# Editing a minibinder against an AraC-family regulator

The target is an AraC-family transcriptional regulator from Actinomycetes.

Target sequence: MRTLQRLFAEYAGISPAWMLRRLRLIEAAERVARGEEVRWAEVAAELGYSDQAHLSRDFTAAIGSTPTAYAAAQRPTGTSPLT

Starting binder: MDEEEAEELIEALADIAEELESALENVENGEGDFDSLFSLLDELFDLYREVVQVVVEVSGNPELKKKAKKLKKTVRKYIKKMYKIIMKFAKENQ

Modelled complex:
């Protein structure tokens, strides 16, 4: 029988901090979709990224596009600003 | 993709979300193990990413966009629940 302690040790590269970072990236994407200005340097610092390139790679894995491309796709040219 | 294809995709993704909701209820009731919790989280992250892409693709169709955005919000809610469940398990076993 597997225990949570054994499984957690097996998943040592997947920590609570990593999961929280992924959730925070999703929340940042939602702010962009609402039309909020997101300061990506501040997001990177808050989440412990050493540079924005690393943040951009993780954002792309979570969201499907870079922060810049995602923000551009939300701009209202024939679309709702609430997206 | 055309509007009919987009609507079918949204419905298929919604069906997947319902299946994952059932799995989420099982883990909330304490029936999941750590391996299944991470697997479910991975599936929810994948689903969220796919729904986000559909929202972007249907931006020119307000009705479909509304449906896709509602699904996105639901999947995000499930992800938040999964994070809390995993954090509780980590605390109780660490």
């Amino acid at each position: 029988m597997r225990t949570l302690q054994r499984l957690f040790a097996e998943y040592a590269g997947i920590s609570p901090a990593w999961m929280l970072r992924r959730l925070r990236l999703i929340e940042a994407a939602e702010r962009v979709a609402r039309g909020e200005e997101v300061r990506w340097a501040e997001v990177a610092a808050e989440l412990g990224y050493s540079d924005q390139a690393h943040l951009s790679r993780d954002f792309t894995a979570a969201i499907g596009s870079t922060p810049t491309a995602y923000a551009a796709a939300q701009r209202p040219t024939g679309t709702s600003p609430l997206t | 993709m055309d509007e009919e294809e987009a609507e079918e995709l949204i419905e298929a993704l919604a069906d997947i979300a319902e299946e994952l909701e059932s799995a989420l209820e099982n883990v909330e009731n304490g029936e999941g193990d750590f391996d299944s919790l991470f697997s479910l989280l991975d599936e929810l992250f994948d689903l969220y990413r796919e729904v986000v892409q559909v929202v972007v693709e249907v931006s020119g169709n307000p009705e479909l966009k509304k449906k896709a955005k509602k699904l996105k919000k639901t999947v995000r809610k499930y992800i938040k629940k999964m994070y809390k469940i995993i954090m509780k398990f980590a605390k109780e076993n660490q």

All structures and outcomes here are computed predictions of the binding interface, not measurements.

## Candidate 1

What does K80R, in the binder's third helix, do?

Prediction: Predicted binding is about the same, so the starting design stays. Lysine rests against target L23, while arginine keeps the positive charge and only grazes target L23 and E27.

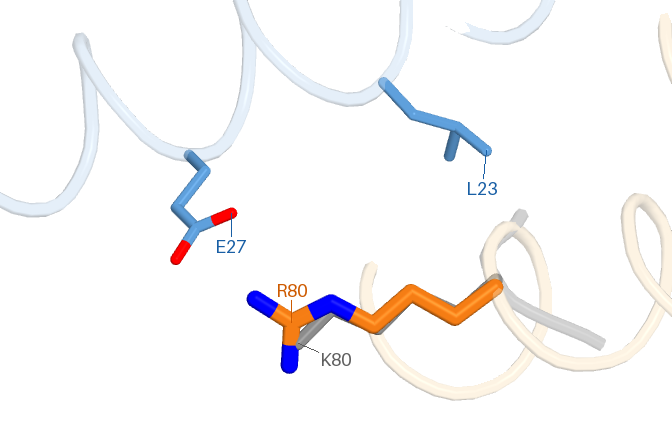
K80R, with the old side chain gray, the new one orange, and target L23 and E27 blue. Throughout, dashed lines are the polar contacts of just the one model drawn; a bond that most other predictions lack is treated as absent in the text.

## Candidate 2

How do Y48V and Q53L in the binder's second helix fare with Y83K in its third?

Prediction: Together they weaken predicted binding. Originally, binder Y48 hydrogen-bonds to target E30, binder Q53 bonds to the target's I63 backbone, and binder Y83 covers target M19, L20 and L23. Losing the aromatic rings may be costly, but the candidate cannot be placed reliably.

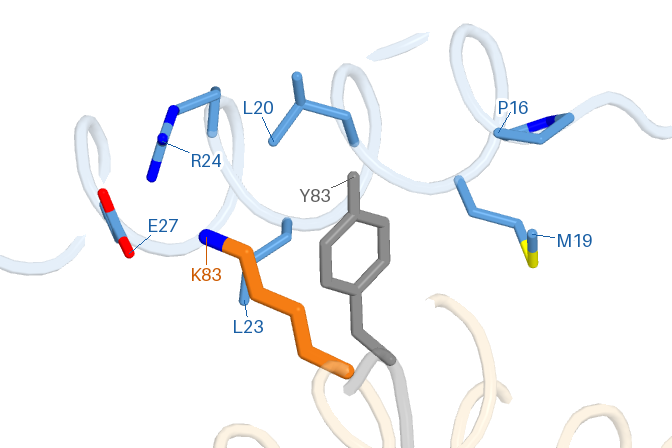
Y83K, overlaid on the earlier pose, near target M19, L20 and L23.

## Candidate 3

What happens with F45M, Y48R and R76K?

Prediction: Predicted binding is far weaker. Binder F45, Y48 and R76 all originally touch target I26, with F45 also meeting target W18 and R22. No dependable pose emerges, so disruption of this shared packing is only an inference.

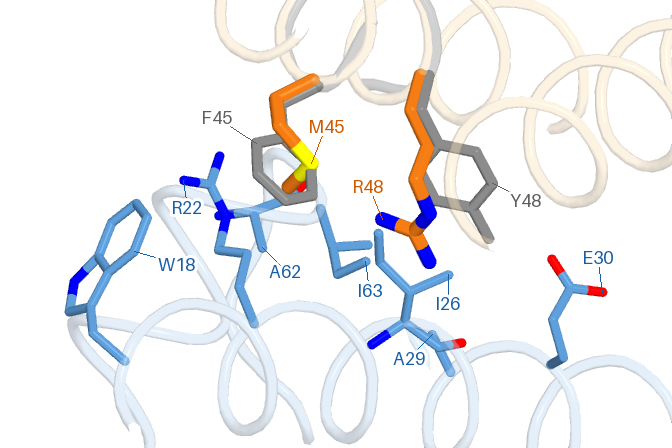
Y48R and F45M, overlaid on the earlier pose, near target W18, R22, I26 and E30.

## Candidate 4

What follows from D42M in the second helix?

Prediction: Predicted binding is stronger, making this the best design so far. Aspartate has no steady partner, whereas methionine lies against target W18, whose ring plausibly suits a flexible, nonpolar neighbor. The pose also shifts, bringing binder S59 and K65 to target A73 and breaking binder Q53's hydrogen bond.

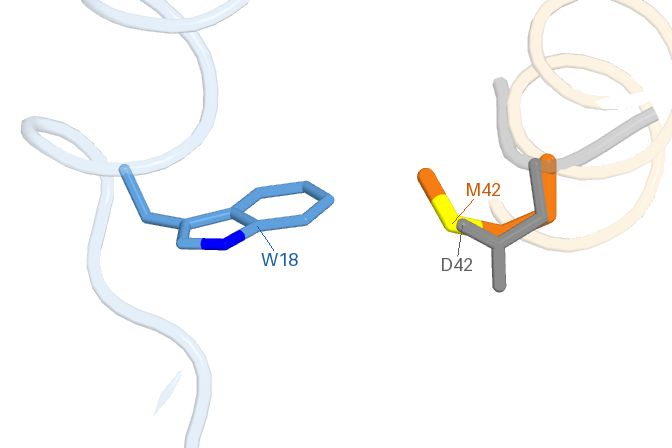
D42M beside target W18.

## Candidate 5

How does the binder respond to F45E, Y48F and I79V?

Prediction: The result is much weaker predicted binding. Binder E45 forms a salt bridge with target R22 but gives up packing on target W18, L23 and I26. Binder F48 lacks the hydroxyl that bonds to target E30, and binder position 79 remains marginal. The new charge pair apparently cannot repay the combined losses.

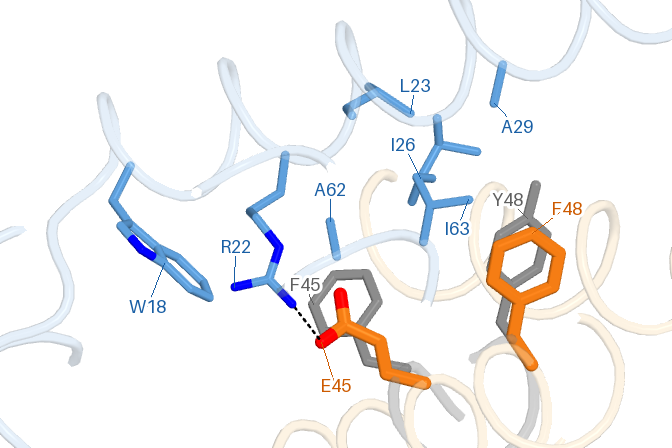
Y48F and F45E among target W18, R22, I26 and I63.

## Candidate 6

What is the effect of R49N, K65S and R76M?

Prediction: Binding is predicted to be far weaker. The edits replace binder R49 and K65, which hydrogen-bond to the target backbone at A61 and A73, and binder R76, which pairs with target E27. Any of these could matter, and the new arrangement is too uncertain to tell.

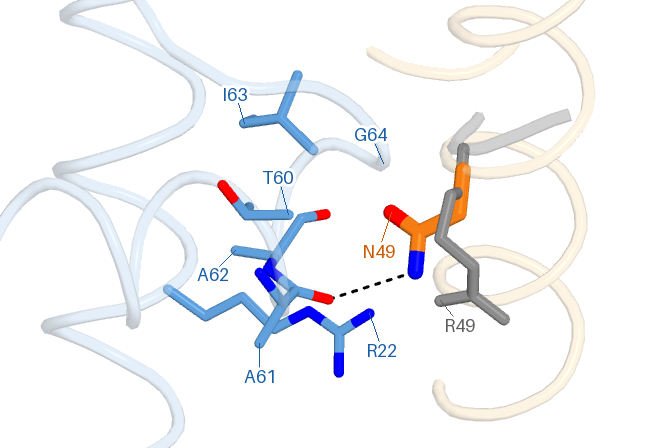
R49N near target R22, A61, I63 and G64.

## Candidate 7

Does F34A, in the second helix, change anything?

Prediction: It strengthens predicted binding and is carried forward. Phenylalanine touches target L7, F8 and Y11; alanine retains only L7, which binder F38 now also reaches. The large ring may fit awkwardly here, though the contacts do not clearly explain the gain.

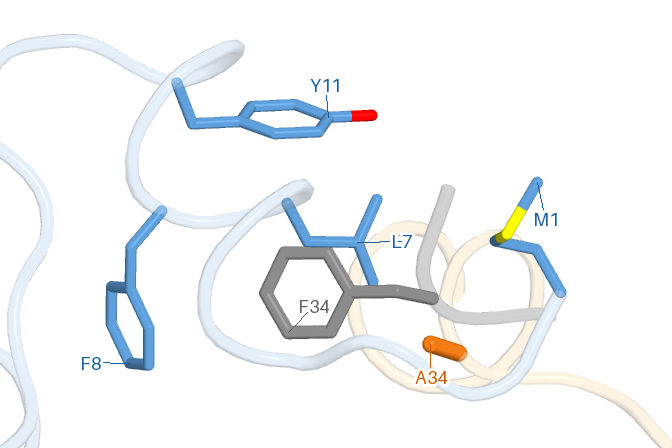
F34A with target L7, F8 and Y11.

## Candidate 8

What about R49K, further along that helix?

Prediction: Predicted binding is weaker. Both side chains lie against target I63 and G64, close to the like charge of target R22. These similar contacts leave the preference for arginine unexplained.

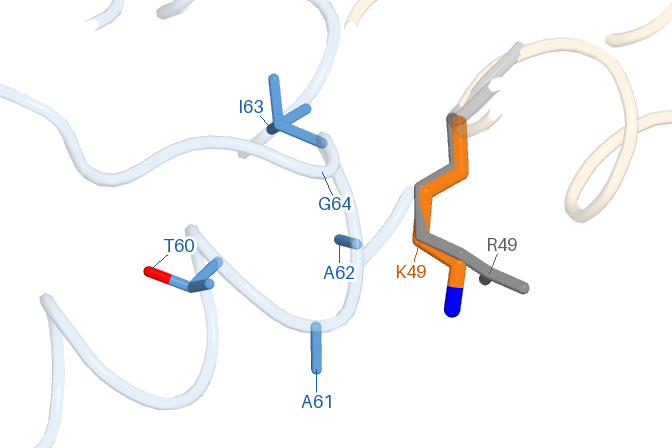
R49K beside target A61, A62, I63 and G64.

## Candidate 9

How does K73P in the third helix fare?

Prediction: This edit weakens predicted binding. Neither residue steadily touches the target. Proline lacks the backbone hydrogen that a helix uses for bonding, so it may distort the support for neighboring interface residues.

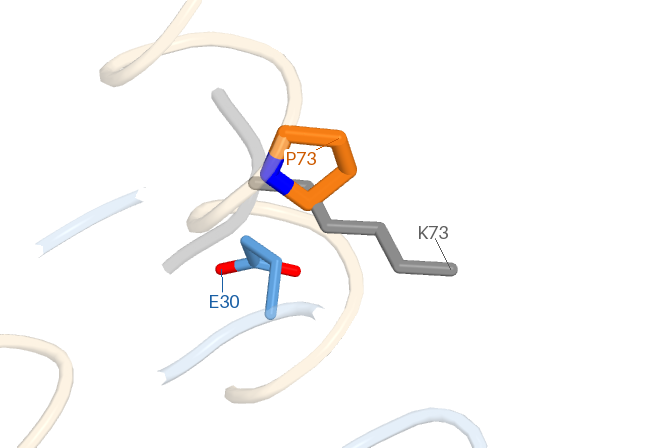
K73P with target E30.

## Candidate 10

What does K80R do now that D42M and F34A are present?

Prediction: Again, predicted binding is essentially unchanged. Lysine has no steady partner in this design, and arginine only brushes target E27. The edit is not kept.

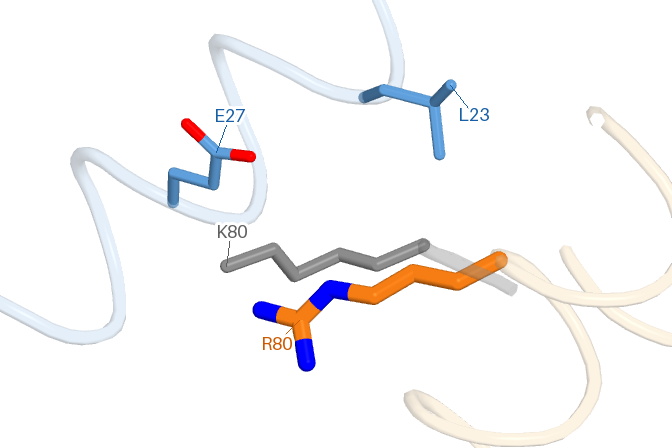
K80R near target L23 and E27.

## Candidate 11

What comes of combining A34L, V52A and K72S?

Prediction: Predicted binding is far stronger, and all three edits enter the best design so far. Binder L34 reaches target T3 as well as L7, while binder A52 still meets target I63 and Y70. Binder S72 hydrogen-bonds to target E30, replacing lysine's salt bridge there and its bond to target Y70.

Binder Y48 also gains packing on target A29 and E30, and binder V55 on target Y70. The smaller side chains may let the helices settle closer, but no edit can be credited alone.

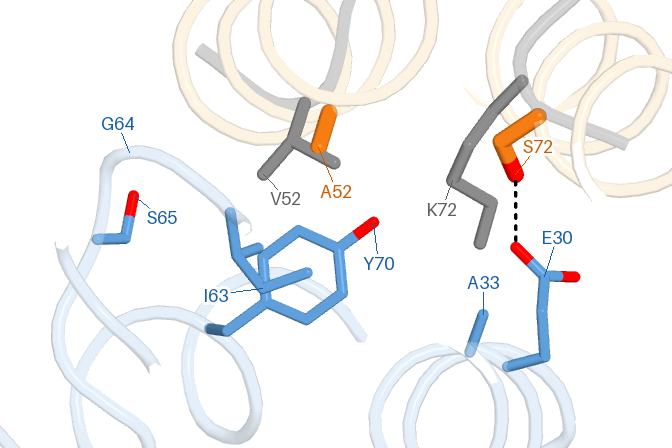
V52A and K72S among target E30, I63 and Y70.

## Candidate 12

What does Y48L do on its own?

Prediction: It makes predicted binding much weaker. Tyrosine sits among target I26, A29 and I63 while hydrogen-bonding to target E30. Leucine offers neither that reach nor a hydroxyl, a likely explanation, although its own placement is unresolved.

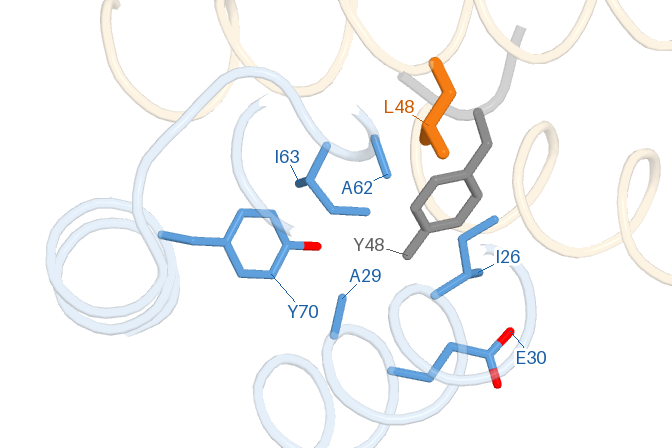
Y48L with target I26, A29, E30 and I63.

## Candidate 13

How do F45D, K65R and S72I act together?

Prediction: Far weaker binding is predicted. Binder D45 trades aromatic packing for a salt bridge to target R22, echoing candidate 5. Binder positions 48 and 72 both lose their hydrogen bonds to target E30. Binder R65 still bonds to the target backbone, so the other edits seem likelier causes.

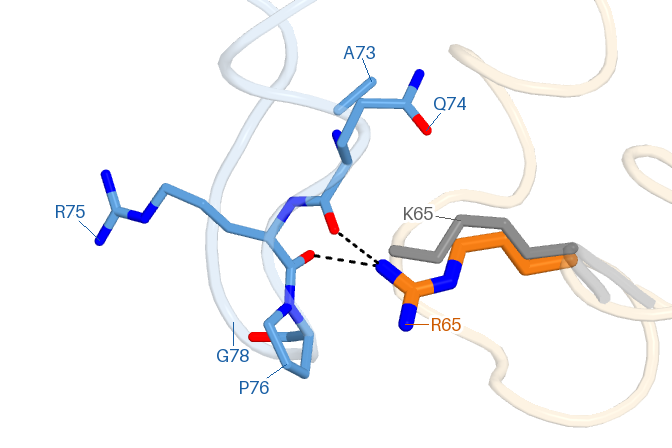
K65R near target A73, Q74 and R75.

## Candidate 14

What results from Y48H, the loop edit S59E and the third-helix edit A90I?

Prediction: Predicted binding becomes weaker. Of tyrosine's partners, histidine keeps only target I26. Binder E59 leaves target A73, and binder I90 merely skims target L4, F8 and P16. Packing thins at every edited site, so the cause may be shared.

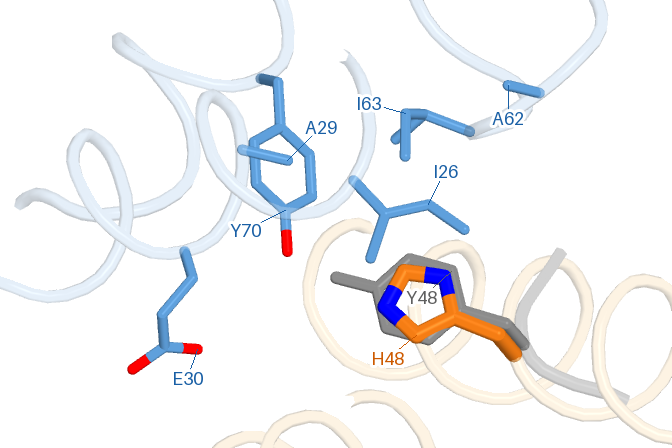
Y48H among target I26, A29, E30 and I63.

## Candidate 15

Where do S59K, K77D and N93H lead?

Prediction: Predicted binding holds about level, and the edits are not kept. None of the new side chains steadily engages the target, and of the old ones only binder S59 does, at target A73. New hydrogen bonds from binder R49 and Q53 to the target backbone may offset that loss.

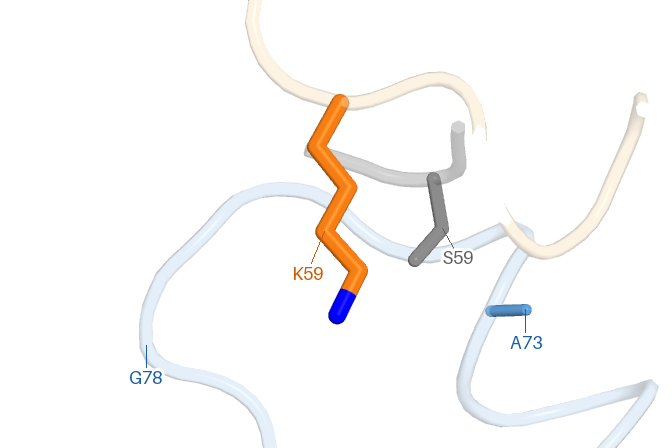
S59K with target A73 and G78.

## Candidate 16

What does A90M do near the end of the third helix?

Prediction: There is little change in predicted binding, so alanine stays. Methionine meets target F8 and P16 in place of L4, apparently exchanging one nonpolar patch for another.

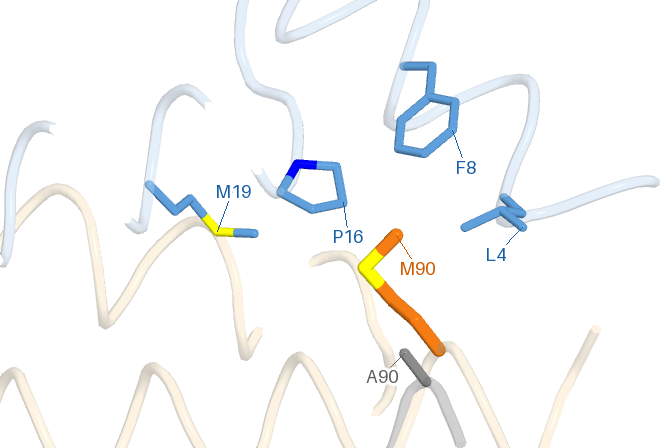
A90M near target L4, F8, P16 and M19.

## Candidate 17

How does F38I in the second helix compare?

Prediction: Predicted binding is similar, and phenylalanine stays. Isoleucine keeps the contact with target F8 and adds Y11, suggesting that a nonpolar side chain can serve here without a ring.

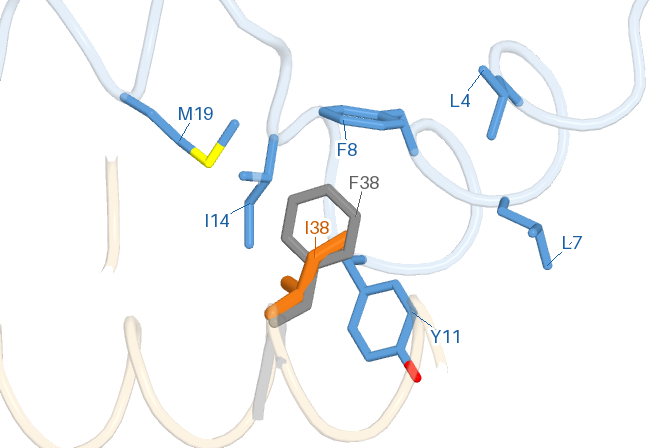
F38I among target L7, F8, Y11 and I14.

## Candidate 18

What is the effect of K69H in the third helix?

Prediction: The edit leaves predicted binding weaker. Histidine still touches target A33 but loses lysine's hydrogen bonds to that residue's backbone and to target Q74. Lysine's length and flexibility probably help it bridge them.

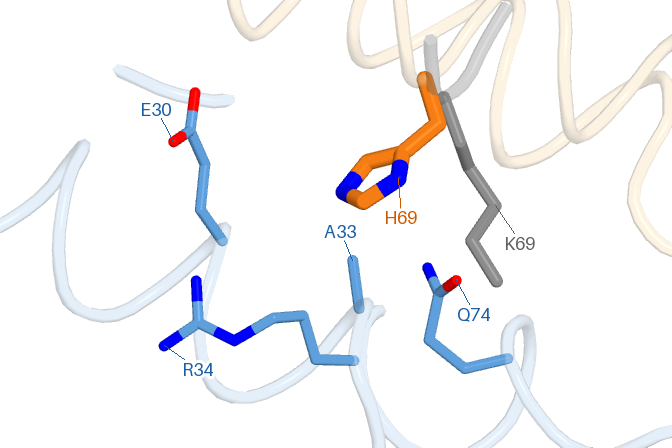
K69H with target E30, A33, R34 and Q74.

## Candidate 19

What happens with L41T in the second helix?

Prediction: Binding is predicted to be weaker. Threonine still meets target M19, but being smaller and more polar, it probably covers it less well. Binder M42 also loses target W18, and binder K80 loses its salt bridge to target E27.

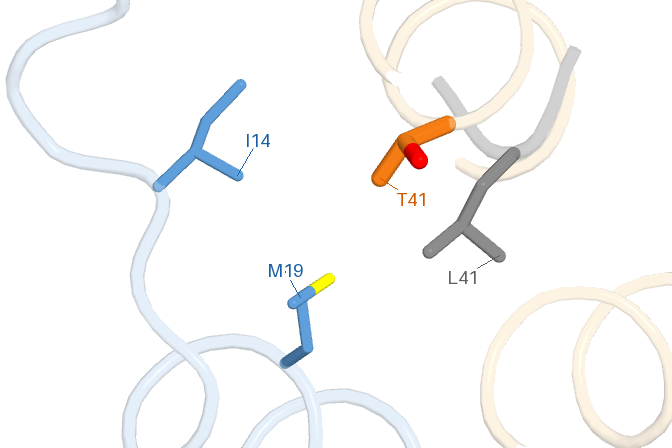
L41T beside target I14 and M19.

## Which design is best overall?

Candidate 11 is best, with far stronger predicted binding than the starting binder. Relative to that start, it carries F34L, D42M, V52A and K72S.

Final sequence: MDEEEAEELIEALADIAEELESALENVENGEGDLDSLFSLLMELFDLYREVAQVVVEVSGNPELKKKAKKLSKTVRKYIKKMYKIIMKFAKENQ

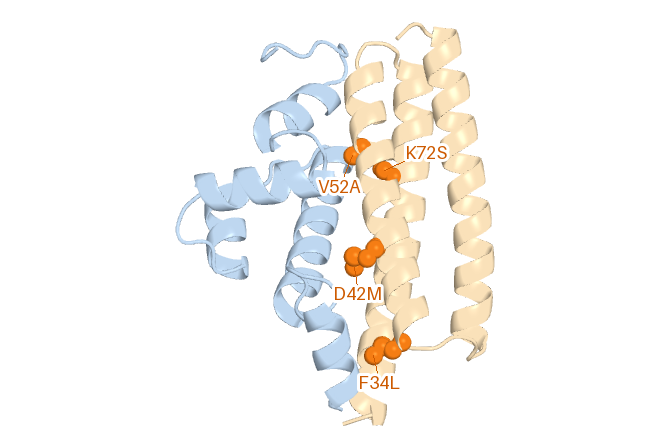
The final complex, with the target pale blue, the binder pale orange and the changed side chains as orange spheres.

## What does this target want from a binder?

The predictions favor a largely nonpolar face on the binder's second helix. At its center, binder F45 covers target W18, R22 and I26, while binder Y48 packs between target I26, A29 and I63 and hydrogen-bonds to target E30. Every candidate replacing either ring has weaker predicted binding, though only Y48 is edited alone. Nearby, the predictions prefer leucine at binder 41 against target M19 and methionine at binder 42 against target W18.

Around this center, they favor long, basic side chains at binder R49 and K69. They also favor the combination of leucine at binder 34, a small alanine at 52 and a small, hydrogen-bonding serine at 72. Binder positions 38, 80 and 90 each tolerate a chemically similar replacement.

The predictions argue against a bulky ring at binder 34, proline within the third helix, and trading aromatic packing at binder 45 for a salt bridge to target R22.